Interviewer: The target is the SseB protein N-terminal domain-containing protein from Streptomyces.

Target sequence: MGLTEQIASYREGRGDPARLVGEFRRTTLLVPLTNTDVDVDAERPFVAAGGLMSAVSGGIRWLYAFTDEEALARFACARGEDGREWPYLAMLGARLLDAVVPMSDRPAGVAVNVADGDGSMLFPPVAGIVPDAFAVDVDPGADGGHGAVA

Starting minibinder: QSRKEKFEKLKKMLDLLYEMYLAAEAGRESPLENTEGLSEDEKEVHRFLSFFSAEAAKEFYLFFQNYVMALRNQ

Folding the sequences together gives this model.
Amino acid sequence: MGLTEQIASYREGRGDPARLVGEFRRTTLLVPLTNTDVDVDAERPFVAAGGLMSAVSGGIRWLYAFTDEEALARFACARGEDGREWPYLAMLGARLLDAVVPMSDRPAGVAVNVADGDGSMLFPPVAGIVPDAFAVDVDPGADGGHGAVA
Amino acid sequence: QSRKEKFEKLKKMLDLLYEMYLAAEAGRESPLENTEGLSEDEKEVHRFLSFFSAEAAKEFYLFFQNYVMALRNQ
Repeated sequence: MGLTEQIASYREGRGDPARLVGEFRRTTLLVPLTNTDVDVDAERPFVAAGGLMSAVSGGIRWLYAFTDEEALARFACARGEDGREWPYLAMLGARLLDAVVPMSDRPAGVAVNVADGDGSMLFPPVAGIVPDAFAVDVDPGADGGHGAVA
Repeated sequence: QSRKEKFEKLKKMLDLLYEMYLAAEAGRESPLENTEGLSEDEKEVHRFLSFFSAEAAKEFYLFFQNYVMALRNQ
């Protein structure tokens, strides 16, 4: 079952949060770039969070990610940029969570398919989703620190 | 900012998501419709949350609470 189907199942009360996170991690996401000067054809290596499109909300940098080009196109349309190709990178959800989130200058999560209404999802920077060092809900001083072993 | 301050900011956003759901259930107008007097940070939150239906807001709030509460209750 793919990520879109897992999101739909979750909305209908049949979903499992851990399976949803697992499916996100195994899904290749399209991650739009923020700068029209960024050349997607230029073989740019992994772009740190500063080159990826995001919004800051609730103190969290929400990285945008899309399951396919149609979902990205709906987002572009919602921003008044319909009919244009958005530059993007394709990467696994696990890479977003494990490599990109740690590069952010603030806590970061992922906003998936945001223009898709009930098909959208937020993956917050909490324990069990992002590495513990970058989760906002882990108390590093609790009990000397051995309880968070994954 | 400290980790507690970061968590409190996230919690404020999540509380607003929950209020969006409650307003829809009660037939009241969304809390996002009033943007007067908001700080720039609050305006960013409202613009971001305007992507979400009330049902999505409820489900995201519940996802976060269930996920975080499950960790805290263990």

Designer: All structures and binding outcomes here are computer predictions, not measurements.

Interviewer: What does S53→L do in the binder's loop?

Designer: It is computed to be unfavorable. Serine only grazes target D118, and with leucine the binder cannot be placed reliably. A greasy side chain may suit that acidic neighbor poorly.

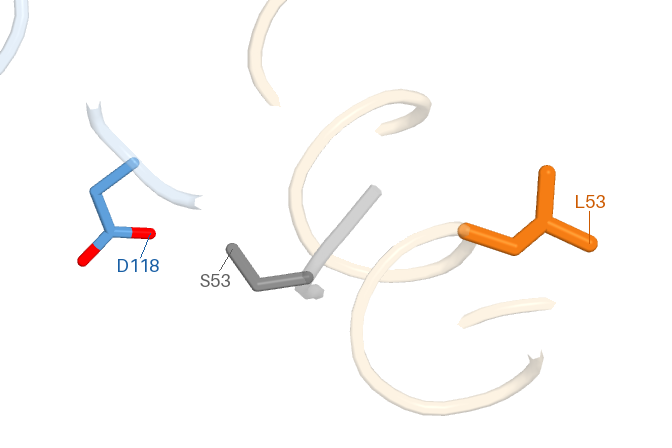
S53→L overlaid on the parent's pose near target D118, with the old side chain gray, the new one orange and target residues blue. The close-ups each come from a single predicted structure, whose polar contacts are dashed; some don't hold up in repeat predictions, and the text doesn't count them.

Interviewer: And R3→L, in the first helix?

Designer: The prediction is neutral, so arginine stays. It hydrogen-bonds to the target backbone at A133 and V138, whereas leucine lies along V136 through P140. That packing, with new contacts elsewhere, may offset the lost bonds.

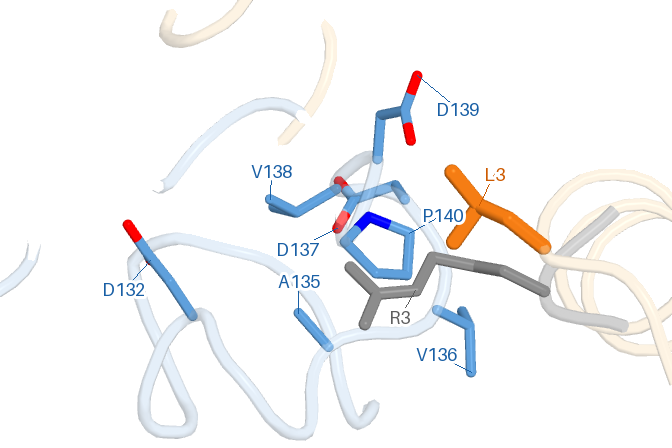
R3→L beside target residues A135 through P140.

Interviewer: What about F48→H, in the second helix?

Designer: That computes as unfavorable. Phenylalanine nestles among target A55, S57, W62, Y64, A111 and L122, while the variant has no dependable binding mode. Histidine is probably too polar for this largely hydrophobic strand surface.

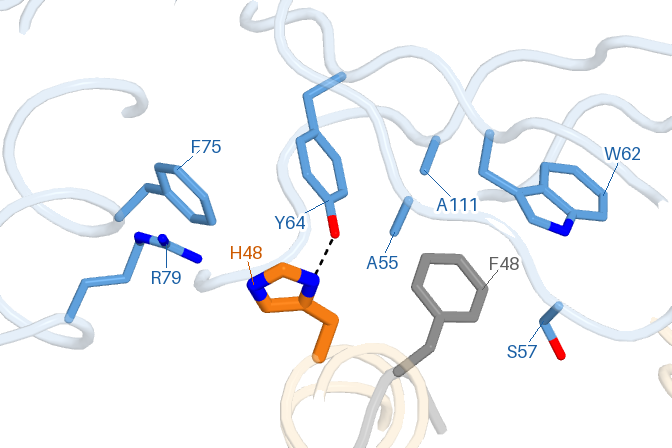
F48→H among target A55, S57, W62 and Y64.

Interviewer: Does E44→Q, in the same helix, matter?

Designer: It makes no appreciable computed difference and is not kept. Both side chains merely brush target V56, so the charge appears to contribute little.

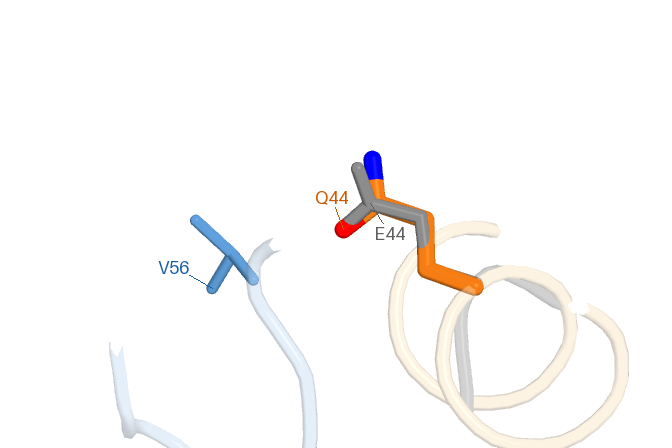
E44→Q next to target V56.

Interviewer: How does F48→N fare?

Designer: Unfavorably, by the calculation. The ring that rests against target W62 and Y64 is gone, and no convincing complex emerges. As with histidine, a smaller, more polar residue seems a poor substitute.

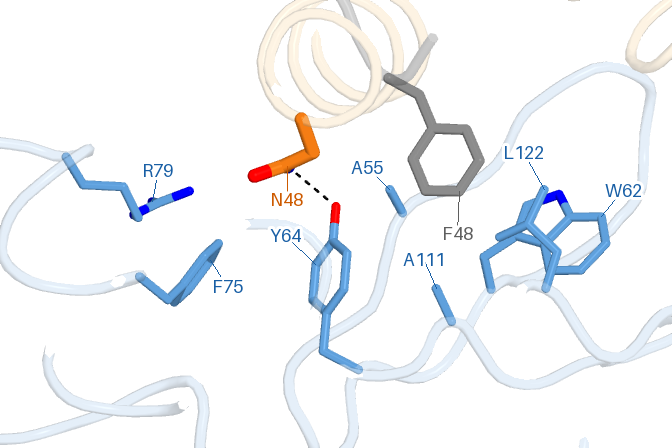
F48→N with target W62, Y64 and L122.

Interviewer: What happens with E44→K/F51→W/S53→A/F64→V?

Designer: The combination is computed to be unfavorable, and its placement is uncertain. In the parent, second-helix F51 meets target F75 and V114, and third-helix F64 meets target P124, while E44 and S53 are peripheral. Resizing both aromatics could disturb packing, but no single mutation can be blamed.

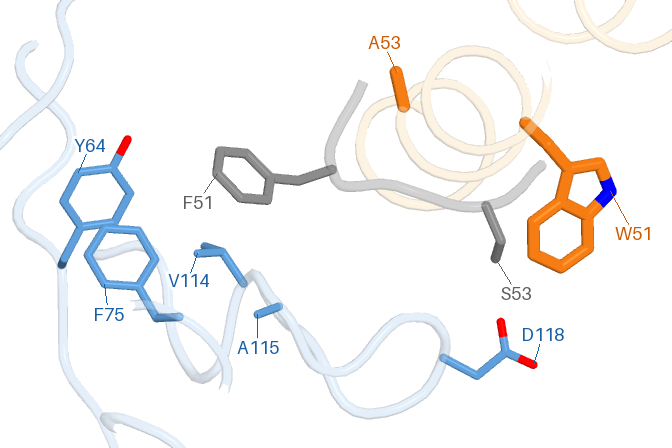
F51→W and S53→A overlaid on the parent's pose, near target F75, V114 and D118.

Interviewer: And E55→S, early in the third helix?

Designer: Predicted binding is essentially unchanged, and the parent stands. Either residue only skims target D118, so removing the negative charge apparently relieves little repulsion.

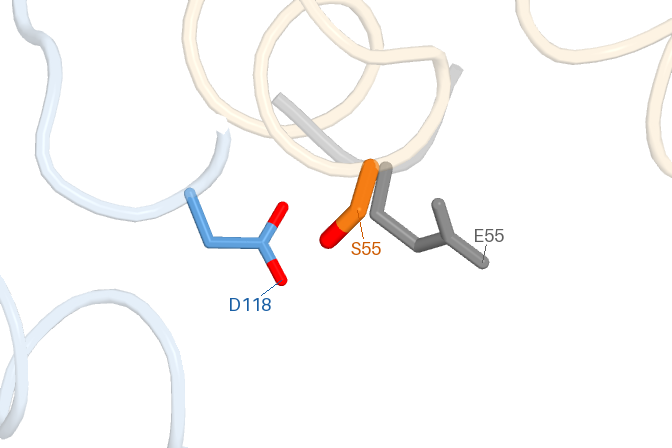
E55→S beside target D118.

Interviewer: What comes of L10→I/F48→Y/S53→R/F63→V?

Designer: The computed effect is unfavorable, with no trustworthy pose. In the parent, L10 touches target G58 and I60, and third-helix F63 sits among target Y10, P17, L20, M121, P124 and I129. Valine might underfill that site, though the hydroxyl at binder position 48 or either other mutation could also be responsible.

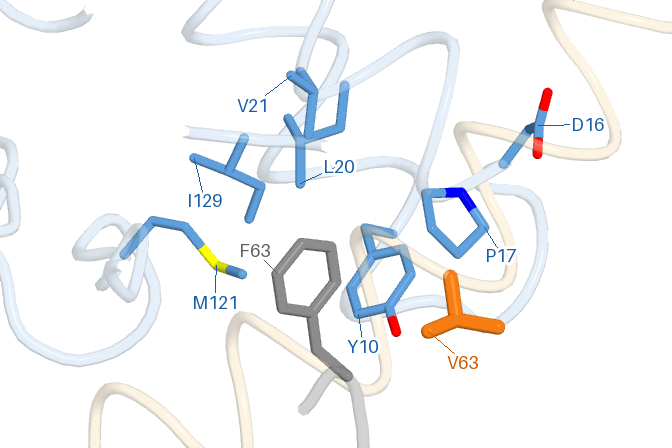
F63→V overlaid on the parent's pose, among target Y10, P17, L20 and M121.

Interviewer: How about K9→H/A56→E/F60→M/F63→Y?

Designer: This set is also computed to be unfavorable, and the binder finds no settled position. The parent's K9 lies against target G58 and G59, and its F60 against L122. Glutamate at binder position 56 might repel target D118, and tyrosine might bury a hydroxyl, but the effects cannot be separated.

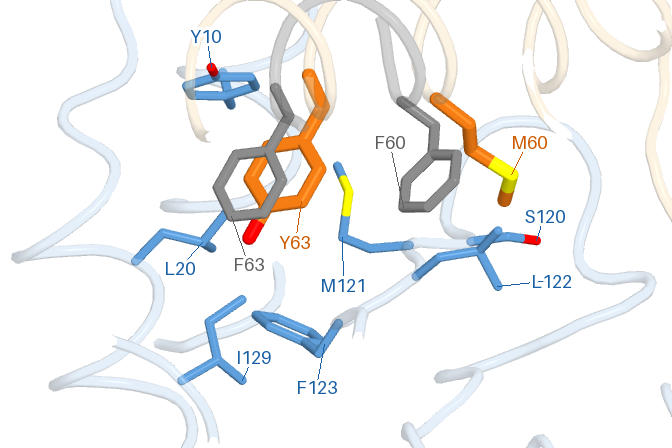
F63→Y and F60→M near target Y10, L20, M121 and L122.

Interviewer: What does L14→F do in the first helix?

Designer: It is computed to be favorable, and this variant becomes the parent. Leucine makes no consistent target contact, whereas phenylalanine reaches P124. Aromatic rings pack well on proline, which may outweigh the loss of binder L10's contact with target I60 and binder M13's with G58.

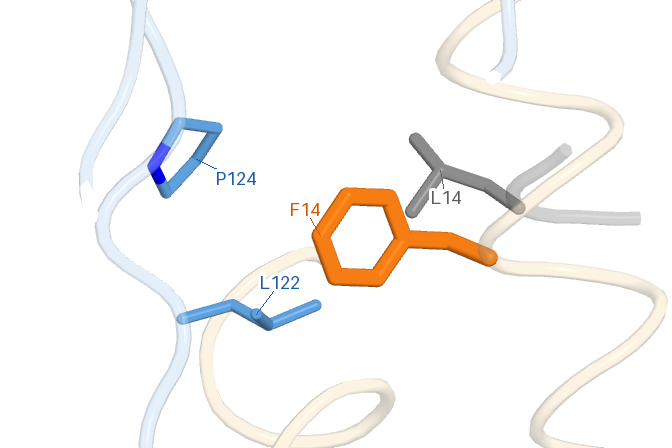
L14→F beside target L122 and P124.

Interviewer: And F60→N, in the third helix?

Designer: It computes as strongly favorable and is carried forward. Phenylalanine simply rests on target S120, M121 and L122. Asparagine still touches the latter two and hydrogen-bonds to the backbone of S120 and L122. Its amide probably satisfies backbone groups that a ring can only cover, more than repaying some packing lost elsewhere.

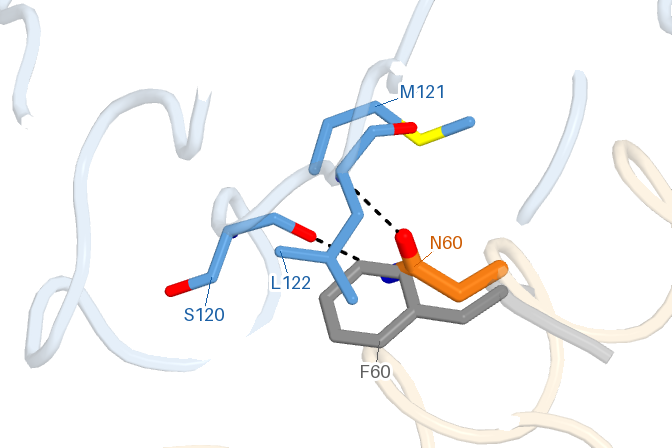
F60→N alongside target S120, M121 and L122.

Interviewer: On that parent, what about F51→M?

Designer: The computed result is about even, so it is not adopted. Phenylalanine contacts target A78, V114 and A115. Methionine contacts Y64 and V114, and its backbone hydrogen-bonds with that of A115. This looks like a fair exchange.

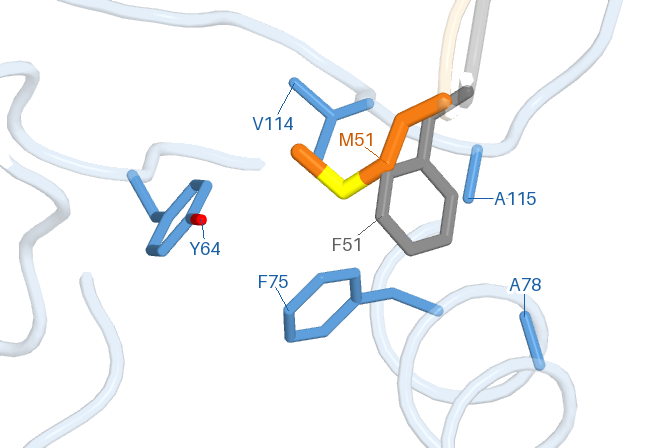
F51→M among target Y64, A78, V114 and A115.

Interviewer: And F52→H, next door in the loop?

Designer: That comes out unfavorable in the prediction. Phenylalanine covers target S120 and L122, but histidine retains only L122, although binder S53 picks up target G117. The larger, less polar ring seems the better fit.

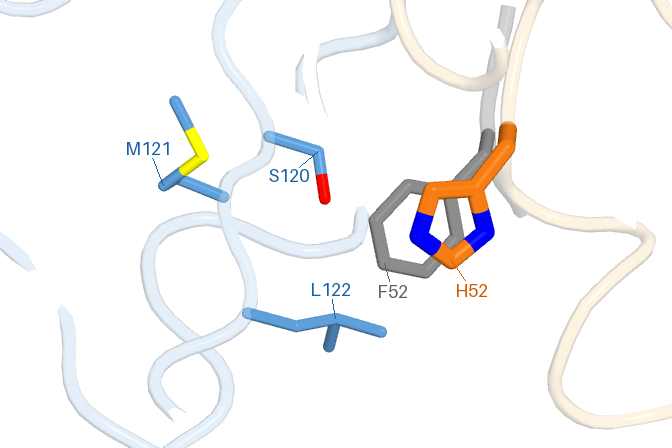
F52→H near target S120, M121 and L122.

Interviewer: What is the effect of E59→A, in the third helix?

Designer: It is computed to be favorable and joins the parent. Glutamate forms a salt bridge with target R11 and touches M121. Alanine instead tucks against Y10 and R11, and binder L62 also reaches Y10. Closer packing may be worth more here than a salt bridge, which costs energy to strip of water.

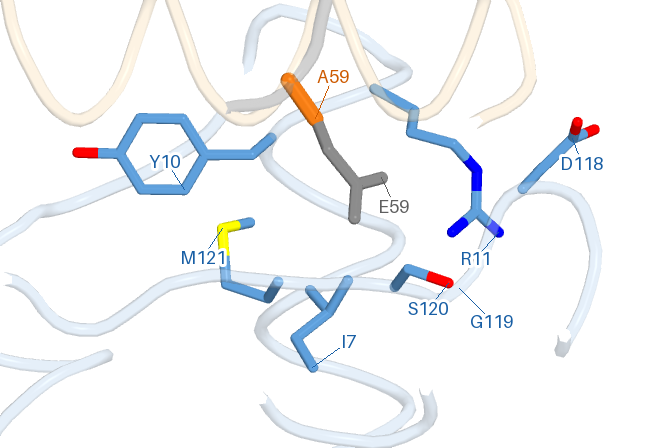
E59→A with target Y10, R11 and M121.

Interviewer: How does N60→T compare?

Designer: It is neutral in the calculation, so asparagine remains. Threonine keeps the hydrogen bond to the backbone of target L122 but loses the one to S120. New packing by binder F14, F52 and A56 may compensate.

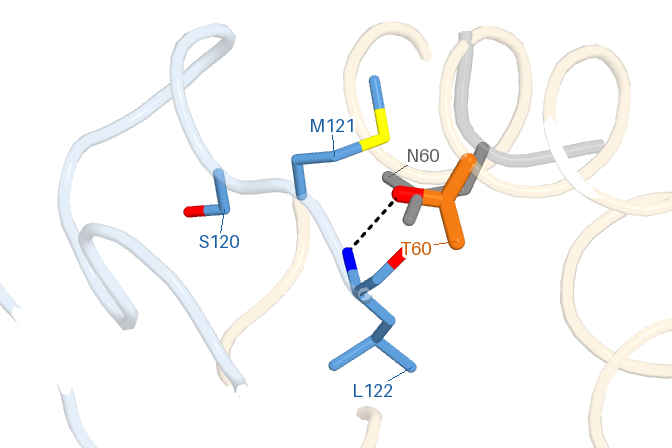
N60→T alongside target S120, M121 and L122.

Interviewer: What about K6→L/F51→Q/Y67→F/L71→R?

Designer: Together they are computed to be favorable, and all are kept. In the first helix, L6 adds target G59 to its contacts with P107 and V136, while binder L10 regains I60. Binder Q51 retains only target V114. In the third helix, F67 gives up tyrosine's hydrogen bond to the target's G128 backbone but adds V126, and R71 stays marginal near target A127 and G128. Better hydrophobic packing is plausible, but the gain belongs to the set.

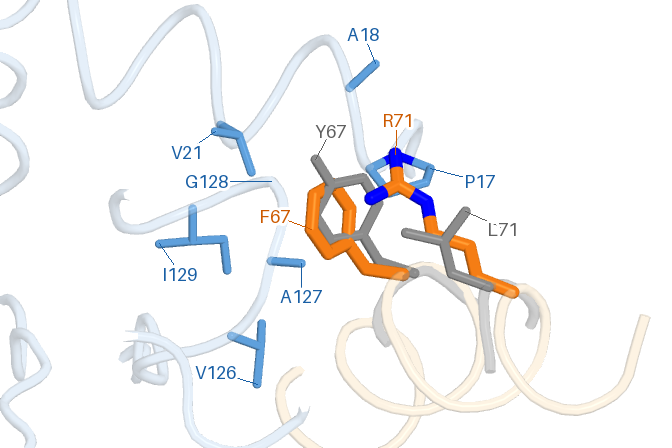
Y67→F and L71→R near target P17, V21 and V126 through I129.

Interviewer: And N66→V, in the third helix?

Designer: Computed binding stays about level, so the parent is retained. A hydrogen bond to target Y10 gives way to packing against P17. Elsewhere, binder F64 gains a contact while K9, F67 and V68 lose some packing, and the changes seem to cancel.

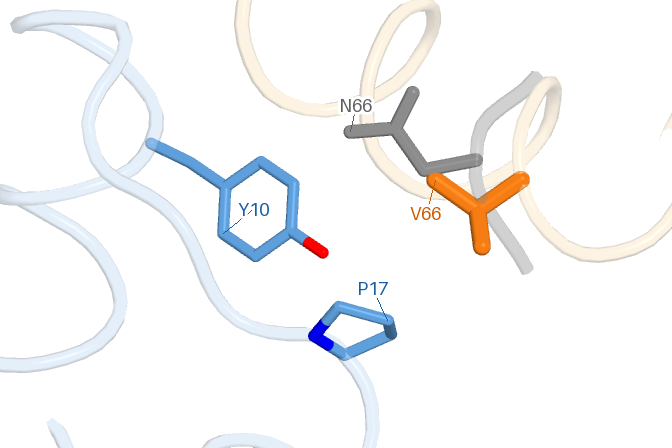
N66→V beside target Y10 and P17.

Interviewer: Which design is best overall?

Designer: The one carrying K6→L/L14→F/F51→Q/E59→A/F60→N/Y67→F/L71→R. It is computed to be far more favorable than the start, with a confidently predicted interface.

Its sequence: QSRKELFEKLKKMFDLLYEMYLAAEAGRESPLENTEGLSEDEKEVHRFLSQFSAEAAKANYLFFQNFVMARRNQ

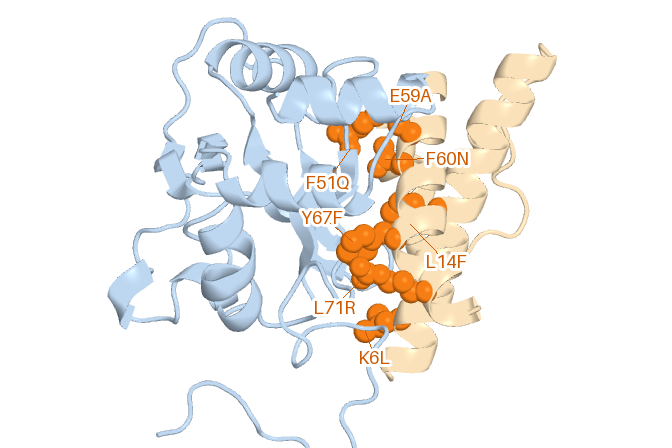
The whole final complex, with the target pale blue, the binder pale orange and side chains that differ from the start as orange spheres.

Interviewer: So what does this target want from a binder?

Designer: The predictions favor hydrophobic packing around a polar anchor. The anchor is binder position 60, where asparagine or threonine hydrogen-bonds to the target backbone around L122. Phenylalanine suits binder position 48 against target W62, 52 against S120 and L122, and 14 against P124. Binder F63 and F67 cover the target's P17, V21 and I129 patch, though neither position is varied alone. At binder position 59, alanine is favored over glutamate despite nearby target R11.

Binder positions 3, 44, 51, 55 and 66 tolerate the single mutations tried. The predictions argue against histidine or asparagine at 48, histidine at 52, leucine at 53, and phenylalanine at 60, where the target's backbone offers hydrogen bonds to a small polar side chain.